A single exposed phenylalanine gives this site its character: it sits on a helix of the target, offering a flat aromatic face with lysines, acids and small residues close by. The target is a predicted nucleotidyltransferase from Bacillota, and the binder is a 74-residue, three-helix miniprotein. Nothing here has been measured; the structures and the verdicts on each variant all come from computation.

Target sequence: MIKYVIIYMKDGDNMEIYKGYYSDKKYQFIYNIEDIKKIVKPIFDEYKVNHVLLFGSYARNEASLISDIDLCIIEPKIKSLKLFSLKGDLQKALSKDIDIFQISSIEIDSPIYKNIFSEGITIYDSKYNH

Starting binder: QEKEIEQALEKLWILKDIFRENGEDELADEAQNSVKKLAKEVEDSDDLVLILKALKKIVKETVKKVIEVLKKKQ

Here is the predicted structure of the unmutated complex.
């Protein structure tokens, strides 16, 4: 298990970050999808996000005890700072590593694009939430 | 520009994870909240140069704090 990150700063505006350590995590549980929906709903409401798909191992019912939660925003397109903020709130609420993408930022016909469209499950849709 | 903003955010995310993995939840929250505050301040702006400058300052300050935390563990 890697526990330290080796970091240095160059003079001037360039900063380089090297990750030499990463502590193991005790994410020793697997959500069911309905619990994910309940937890993320107020967060997506706050951020005015309208349509989100779940994909990856959770969508395939293959999640392990340490699996990330993979999400893709279908609409709207949000700015990078807002996406960073949203990702942080989701990770804190779910206590899992979060990979969140926007469909507008994904290359058409890439492997990840194909996975999202082949296995994506709607976990939030503002049209059906009050 | 926009790519540079995304690269800076990626660096900041790594730094936040380092704080969390080392039990420094308050410092991780500070880094996260600095970005949330910046996002609100520039909500209607398209000045990517100004946004990048502000974000680089946050990254630079955060790196200094991570280095201090890591030195304590030696």
């Amino acid at each position: 298990m890697i526990k330290y990150v080796i970091i240095y700063m160059k003079d001037g505006d360039n900063m380089e970050i090297y990750k030499g350590y990463y502590s193991d995590k005790k994410y020793q549980f697997i959500y069911n999808i309905e619990d994910i929906k309940k937890i993320v709903k107020p967060i997506f409401d706050e951020y005015k996000v309208n349509h989100v798909l779940l994909f990856g191992s959770y969508a395939r019912n293959e999640a392990s005890l340490i699996s990330d939660i993979d999400l893709c925003i279908i609409e709207p397109k949000i700015k990078s700072l807002k996406l960073f903020s949203l990702k942080g709130d989701l990770q804190k609420a779910l206590s899992k590593d979060i990979d969140i993408f926007q469909i507008s930022s994904i290359e058409i016909d890439s492997p990840i694009y194909k996975n999202i469209f082949s296995e994506g499950i709607t976990i939030y849709d503002s049209k059906y939430n009050h | 520009q926009e790519k540079e903003i995304e690269q800076a955010l990626e660096k900041l995310w790594i730094l936040k994870d380092i704080f969390r993995e080392n039990g420094e939840d308050e410092l991780a929250d500070e880094a996260q909240n600095s970005v949330k505050k910046l996002a609100k301040e520039v909500e209607d702006s398209d000045d990517l140069v100004l946004i990048l400058k502000a974000l680089k300052k946050i990254v630079k300050e955060t790196v200094k704090k991570v280095i201090e935390v890591l030195k304590k563990k030696q």

The phenylalanine is the target's F84. In the starting model, the binder's L9, L12, W13, Q32 and V35 all gather on it. Around that center, binder L38, A39 and I51 pack on target L81, binder K36 pairs with target D89, binder D29 pairs with target K92, and the loop after the binder's second helix meets target K79. Each variant below is made from the best design so far, and its substitutions stay only if it becomes the new best.

## Variant 1: positions 21, 32 and 56

This variant combines E21->D, Q32->N and K56->L. On the binder's first helix, E21 lies loosely near target Y22 and S23. On the second, the Q32 side chain hydrogen-bonds to the backbone of target F84 and packs on its ring. On the third, K56 only grazes target D13.

Against the target, the variant is predicted to perform about on par with the best design so far, which stays as it was. The modelled pose shifts. D21 now packs on Y22 and S23, N32 sits only lightly among F84, S85, G88 and D89, and L56 finds no steady partner. Binder K36 gains a salt bridge with target E46, while K11 loses its contacts with M15 and I17. Gains and losses plausibly offset each other.

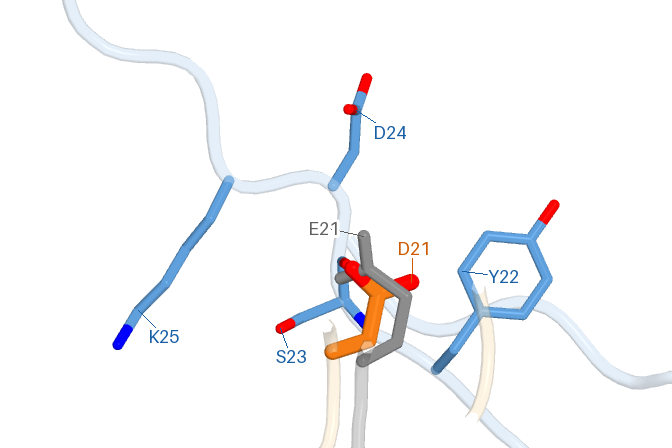
E21->D on the binder, with the old side chain in gray, the new one in orange and target residues Y22, S23, D24 and K25 in blue. Here and below, any dashes link polar atoms that lie close in one sampled model; the text follows the consensus of the predictions, so the two can differ.

## Variant 2: positions 6, 35 and 46

The substitutions are E6->H, V35->S and D46->A. Binder E6 hydrogen-bonds to target S80, V35 packs on F84, and D46, in the loop, forms a salt bridge with target K79.

Engagement of the target by this variant is predicted to wane severely, and none of its changes is kept. The model settles on no trustworthy pose, so there are no new contacts to read. One likely factor is that serine is smaller and more polar than valine, a poor match for an aromatic ring, but the three changes cannot be separated.

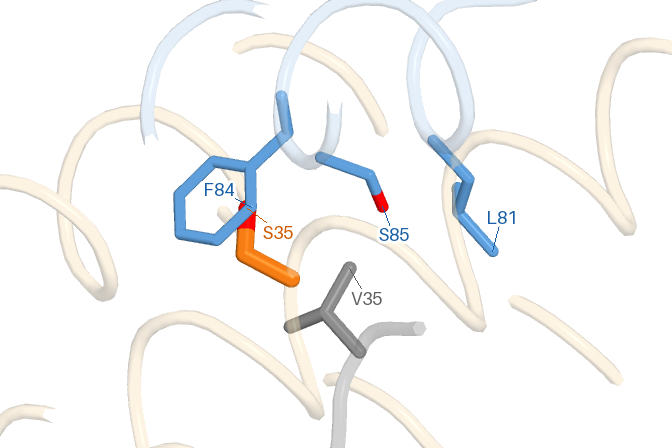
V35->S, laid onto the earlier design's pose, near target residues L81, F84 and S85.

## Variant 3: positions 11, 32 and 60

Here K11->I, Q32->N and K60->E come together. Binder K11 hydrogen-bonds to the backbone of target M15 and packs on I17. Q32 again holds the backbone and ring of F84, and K60 hovers near M9, G12 and D13.

The predicted effect on binding is roughly neutral, and the best design so far is unchanged. In a shifted pose, N32 packs on target G88 and hydrogen-bonds to D89, while I11 and E60 have no steady contact. K36 reaches E46 and D29 packs on K92, but several third-helix contacts with M15 and I7 disappear. As in the first variant, the new contacts may simply pay for the lost ones.

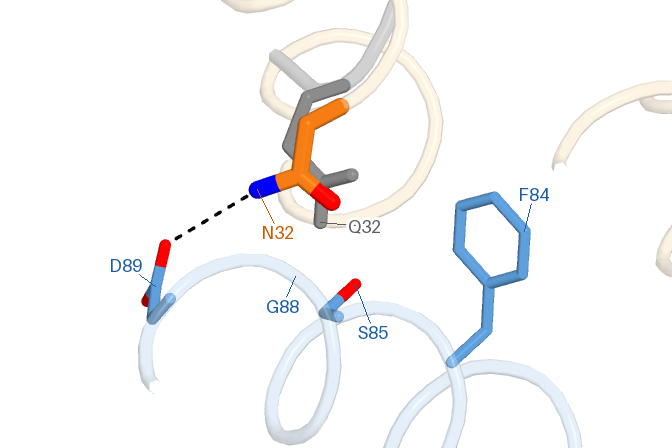
Q32->N on the binder, with target residues F84, S85, G88 and D89.

## Variant 4: positions 13, 32 and 36

The changes are W13->Q, Q32->V and K36->S. Binder W13 spreads over target F84, K87, G88 and Q91. Q32 holds F84, and K36 packs on S85 while pairing with D89.

Were the binder to take on all three, the expected result would be a large loss of binding, so the best design so far stands. No reliable pose emerges. The variant gives up a broad aromatic side chain and a positive charge that faces an acid, and either loss could matter; the combination does not say which.

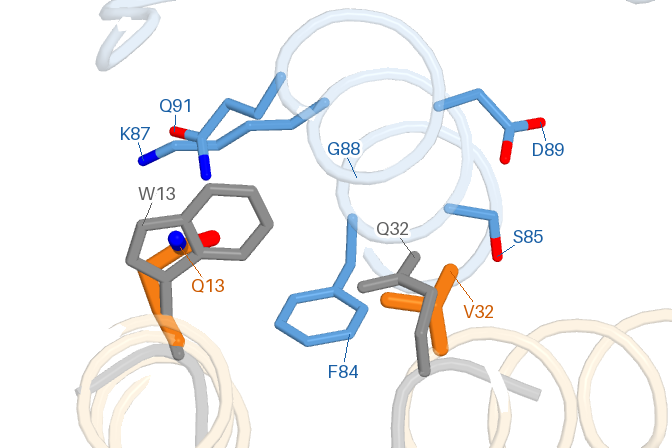
W13->Q and Q32->V on the binder, with target residues F84, S85, K87, G88, D89 and Q91.

## Variant 5: positions 9 and 32

L9->V is paired with Q32->R. Binder L9 packs on target S80, L81 and F84, and Q32 still bonds to the backbone of F84 and packs on its ring.

By the model's reckoning, the pair appears to compromise binding badly, and neither change is carried forward. The predicted pose is too uncertain to show what V9 or R32 would touch. Valine is smaller than leucine and may fill less of the space between L81 and F84, though arginine's added bulk and charge could equally be at fault.

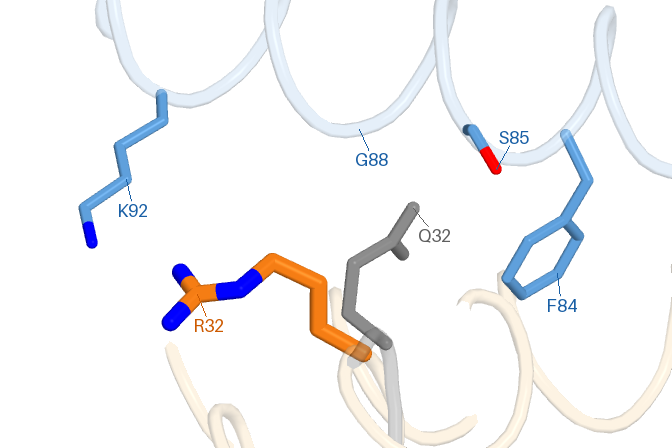
Q32->R, laid onto the earlier design's pose, near target residues F84, S85, G88 and K92.

## Variant 6: position 35

V35->A stands alone. In the best design so far, this second-helix valine packs on target F84.

In terms of binding the target, the substitution presumably makes the binder inferior to the best design so far, which keeps its valine. The new pose is not dependable enough to describe. Since nothing else changes, the predicted loss belongs to this position, and the likely reason is size: alanine offers less nonpolar surface to the phenylalanine ring.

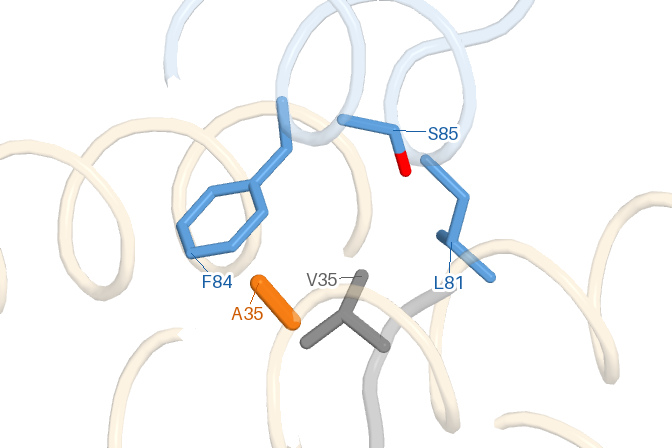
V35->A, laid onto the earlier design's pose, near target residues L81, F84 and S85.

## Variant 7: positions 17, 22 and 32

This variant carries D17->E, N22->Y and Q32->N. Binder D17 lies loosely near target Q91, N22 has no steady contact, and Q32 holds the backbone and ring of F84.

Against the target, the variant is predicted to perform better than the best design so far, and all three substitutions are carried forward. E17 now hydrogen-bonds to Q91, Y22 lies near Y4, and N32 packs on G88 and hydrogen-bonds to D89. K36 adds a salt bridge with E46. Glutamate's extra length may help it reach Q91, but the improvement belongs to the set: Q32->N has also appeared in two variants that came out about level.

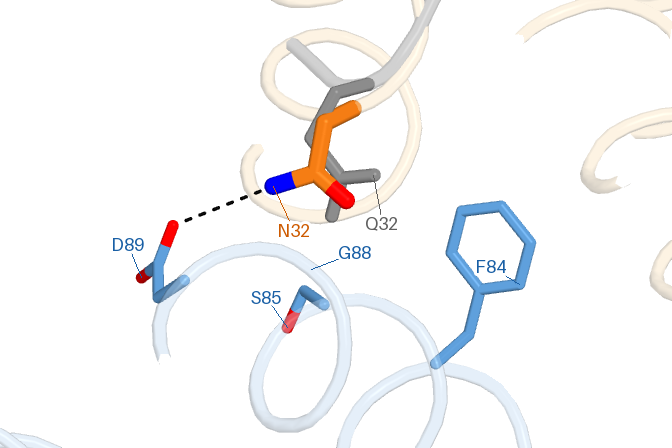
Q32->N on the binder, with target residues F84, S85, G88 and D89.

## Variant 8: positions 5 and 59

I5->P joins V59->A. Near the start of the first helix, binder I5 lightly touches target S80 and L81. V59, on the third helix, has no steady contact in the current model.

Engagement of the target is predicted to wane, and the best design so far stays. P5 keeps only a light touch on S80, A59 still contacts nothing steadily, and binder I18 loses its packing on target V5. These small changes explain little by themselves; proline's poor fit within a helix is a possible cause.

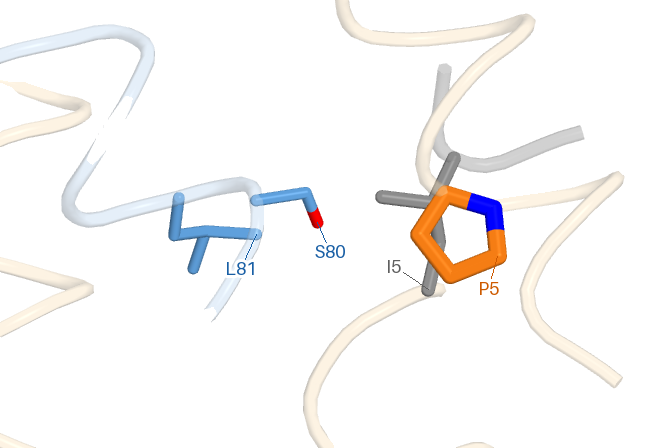
I5->P on the binder, with target residues S80 and L81.

## Variant 9: positions 38, 45 and 74

The substitutions are L38->V, S45->M and Q74->A. Binder L38 packs on target L81, the backbone of S45 hydrogen-bonds to K79, and Q74, at the chain's end, has no steady contact.

The predicted effect on binding is strongly detrimental, and nothing is kept. Without a credible pose, the new contacts are unknown. A smaller side chain against L81 is a plausible contributor, but M45 changes at the same time, so L38->V cannot be blamed alone.

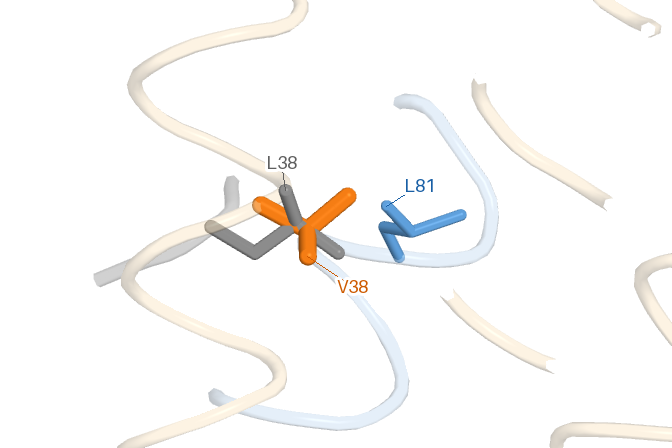
L38->V on the binder, with target residue L81.

## Variant 10: position 12

L12->A is the only change. Binder L12 packs on target F84 from the first helix.

Were the binder to take on this substitution, the expected result would be a large loss of binding, so leucine stays. The model gives no firm pose for A12. With no other change to share the blame, the likely explanation is the loss of nonpolar bulk against F84.

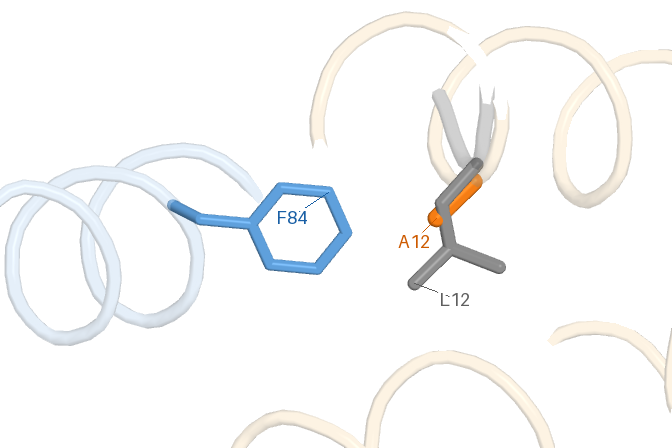
L12->A on the binder, with target residue F84.

## Variant 11: positions 11, 13 and 15

K11->Q, W13->Y and L15->I all fall on the first helix. Binder K11 packs on target M15, W13 covers F84, K87, G88 and Q91, and L15 packs on I17.

The combination appears to compromise binding in the model, and the best design so far is unchanged. Y13 still packs on F84 and K87 but no longer on G88 or Q91. Q11 moves to I7, I15 has no steady contact, and neighboring I14 loses I17 and K19. Tyrosine is aromatic but smaller than tryptophan, which fits the reduced coverage, though the other two changes may contribute.

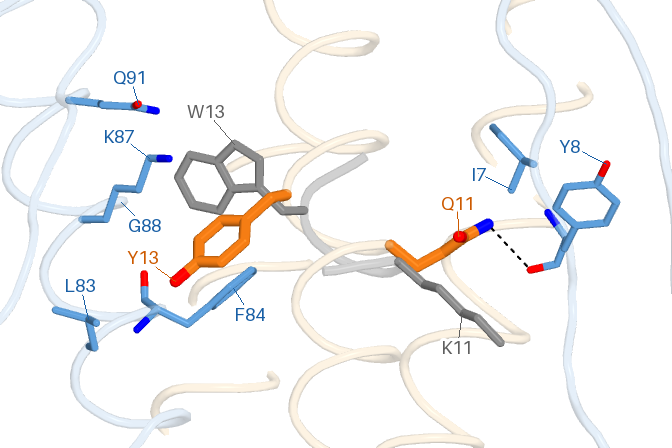
W13->Y and K11->Q on the binder, with target residues I7, Y8, L83, F84, K87, G88 and Q91.

## Variant 12: position 14

I14->E is made alone. Binder I14 packs on target I17 and K19.

In terms of binding the target, this substitution presumably makes the binder superior to the best design so far, and E14 is carried forward. Yet E14 has no steady contact of its own. The pose shifts, R20 packs on target Q91, and contacts with V5 and M15 are lost, while E17 comes close to the like-charged D97. These contacts do not explain the predicted gain.

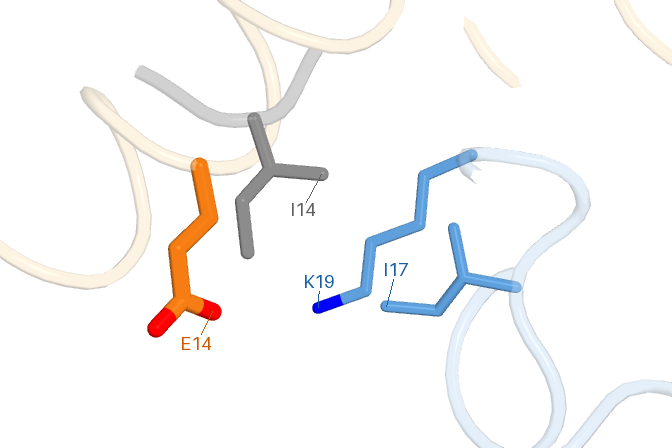
I14->E on the binder, with target residues I17 and K19.

## Variant 13: positions 6 and 45

E6->D is combined with S45->E. In the current model, binder E6 only brushes target S80, and S45 lies loosely near K79.

Against the target, this variant is predicted to perform better than the best design so far, and both substitutions are kept. D6 now hydrogen-bonds to S80, while E45 remains loosely placed near K79. The new polar contact is a reasonable partial explanation, and a negative charge near a lysine may also help; the pair does not reveal their shares.

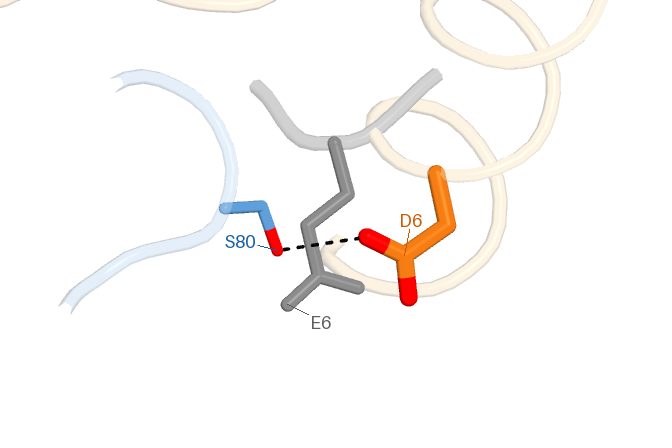
E6->D on the binder, with target residue S80.

## Variant 14: positions 16, 66 and 73

This variant brings K16->M, V66->A and K73->N. Binder K16 lies loosely near target F84, G88 and Q91, whereas V66 and K73, on the third helix, have no steady contact.

Engagement of the target is predicted to intensify, and all three substitutions are carried forward. M16 packs on F84, N32 now hydrogen-bonds to the backbone of S85, and K36 packs on Y47. E17 and R20 give up their contacts with Q91. A nonpolar side chain suits the phenylalanine better than a charged one, a likely but unisolated source of the gain.

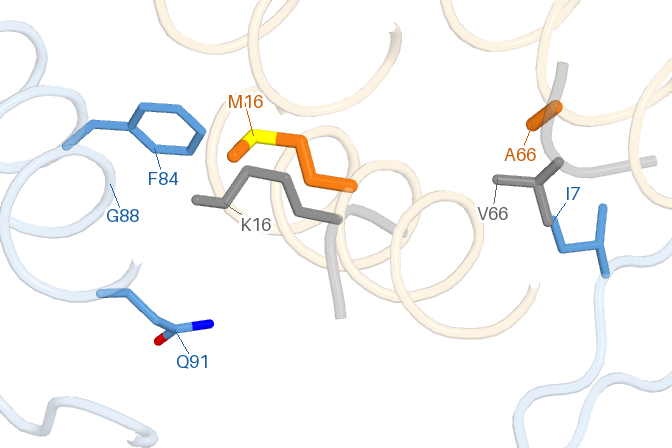
K16->M and V66->A on the binder, with target residues I7, F84, G88 and Q91.

## Variant 15: positions 36 and 43

The substitutions are K36->Y and E43->L. Binder K36 forms salt bridges with target E46 and D89 and packs on Y47 and S85. In the loop, the backbone of E43 hydrogen-bonds to K79.

The predicted effect on binding is strongly detrimental, and neither change is kept. No convincing pose is available. Tyrosine lacks the positive charge that answers the two target acids, a likely part of the loss, though E43->L is not ruled out.

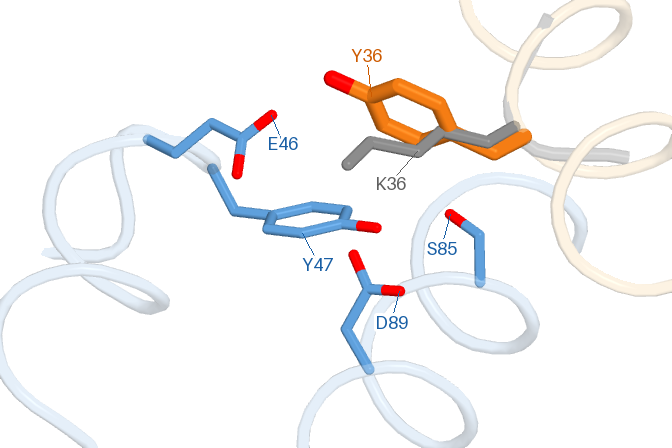
K36->Y, laid onto the earlier design's pose, near target residues E46, Y47, S85 and D89.

## Variant 16: positions 22, 32 and 71

Y22->F, N32->Q and K71->E come together. Binder Y22 and K71 have no steady contact, while N32 bonds to the backbone of S85, packs on G88 and hydrogen-bonds to D89.

Were the binder to take on these changes, the expected result would be a loss of binding, so the best design so far remains. Q32 keeps the bond to S85 and packs on F84, but loses G88 and D89. F22 lies near Y4 and K25, and E71 touches nothing steadily. In the shifted pose, K36 also loses E46. The lost polar contacts may weaken the interface, although no single substitution can be held responsible.

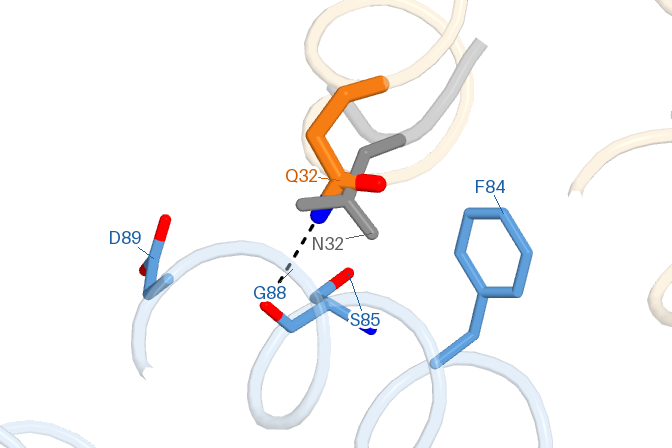
N32->Q on the binder, with target residues F84, S85, G88 and D89.

## What this target wants from a binder

The fourteenth variant ends as the best design, predicted to be far better than the start.

Final binder: QEKEIDQALEKLWELMEIFREYGEDELADEANNSVKKLAKEVEDEDDLVLILKALKKIVKETVKKAIEVLKKNQ

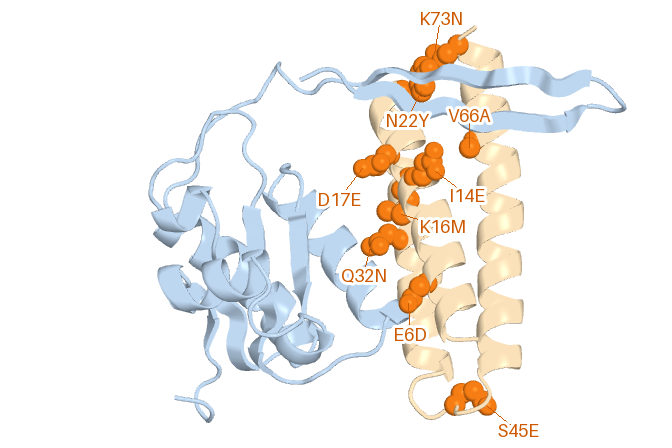
The whole final complex, with the target in pale blue, the binder in pale orange and the side chains that differ from the start as orange spheres.

The predictions favor a nonpolar cluster around target F84 and L81. Binder positions 12 and 35 give the clearest evidence: trimming either L12 or V35 to alanine is predicted to hurt on its own. L9 and L38 appear to want similar bulk, and W13 a broad aromatic, but their substitutions were tested only in company. M16 adds another nonpolar contact with F84, also within a group.

Around that cluster, the predictions favor matched polar partners. Lysine at 36 faces target E46 and D89, and both variants that remove it fare far worse, each with other changes. Aspartate at 6 reaches S80, and D29 pairs with K92. Asparagine at 32 serves S85, G88 and D89 in the final model, but its record is mixed: level in two combinations, better in a third. Valine, arginine and a return to glutamine there all appear in losing combinations. The loop's backbone contact with K79, made by E43, also seems worth preserving.

At position 14, glutamate is predicted to beat isoleucine on its own, for reasons the contacts leave open. What the predictions advise against is shrinking the side chains on F84 and L81 or removing the positive charge at 36, and proline at 5 looks risky too.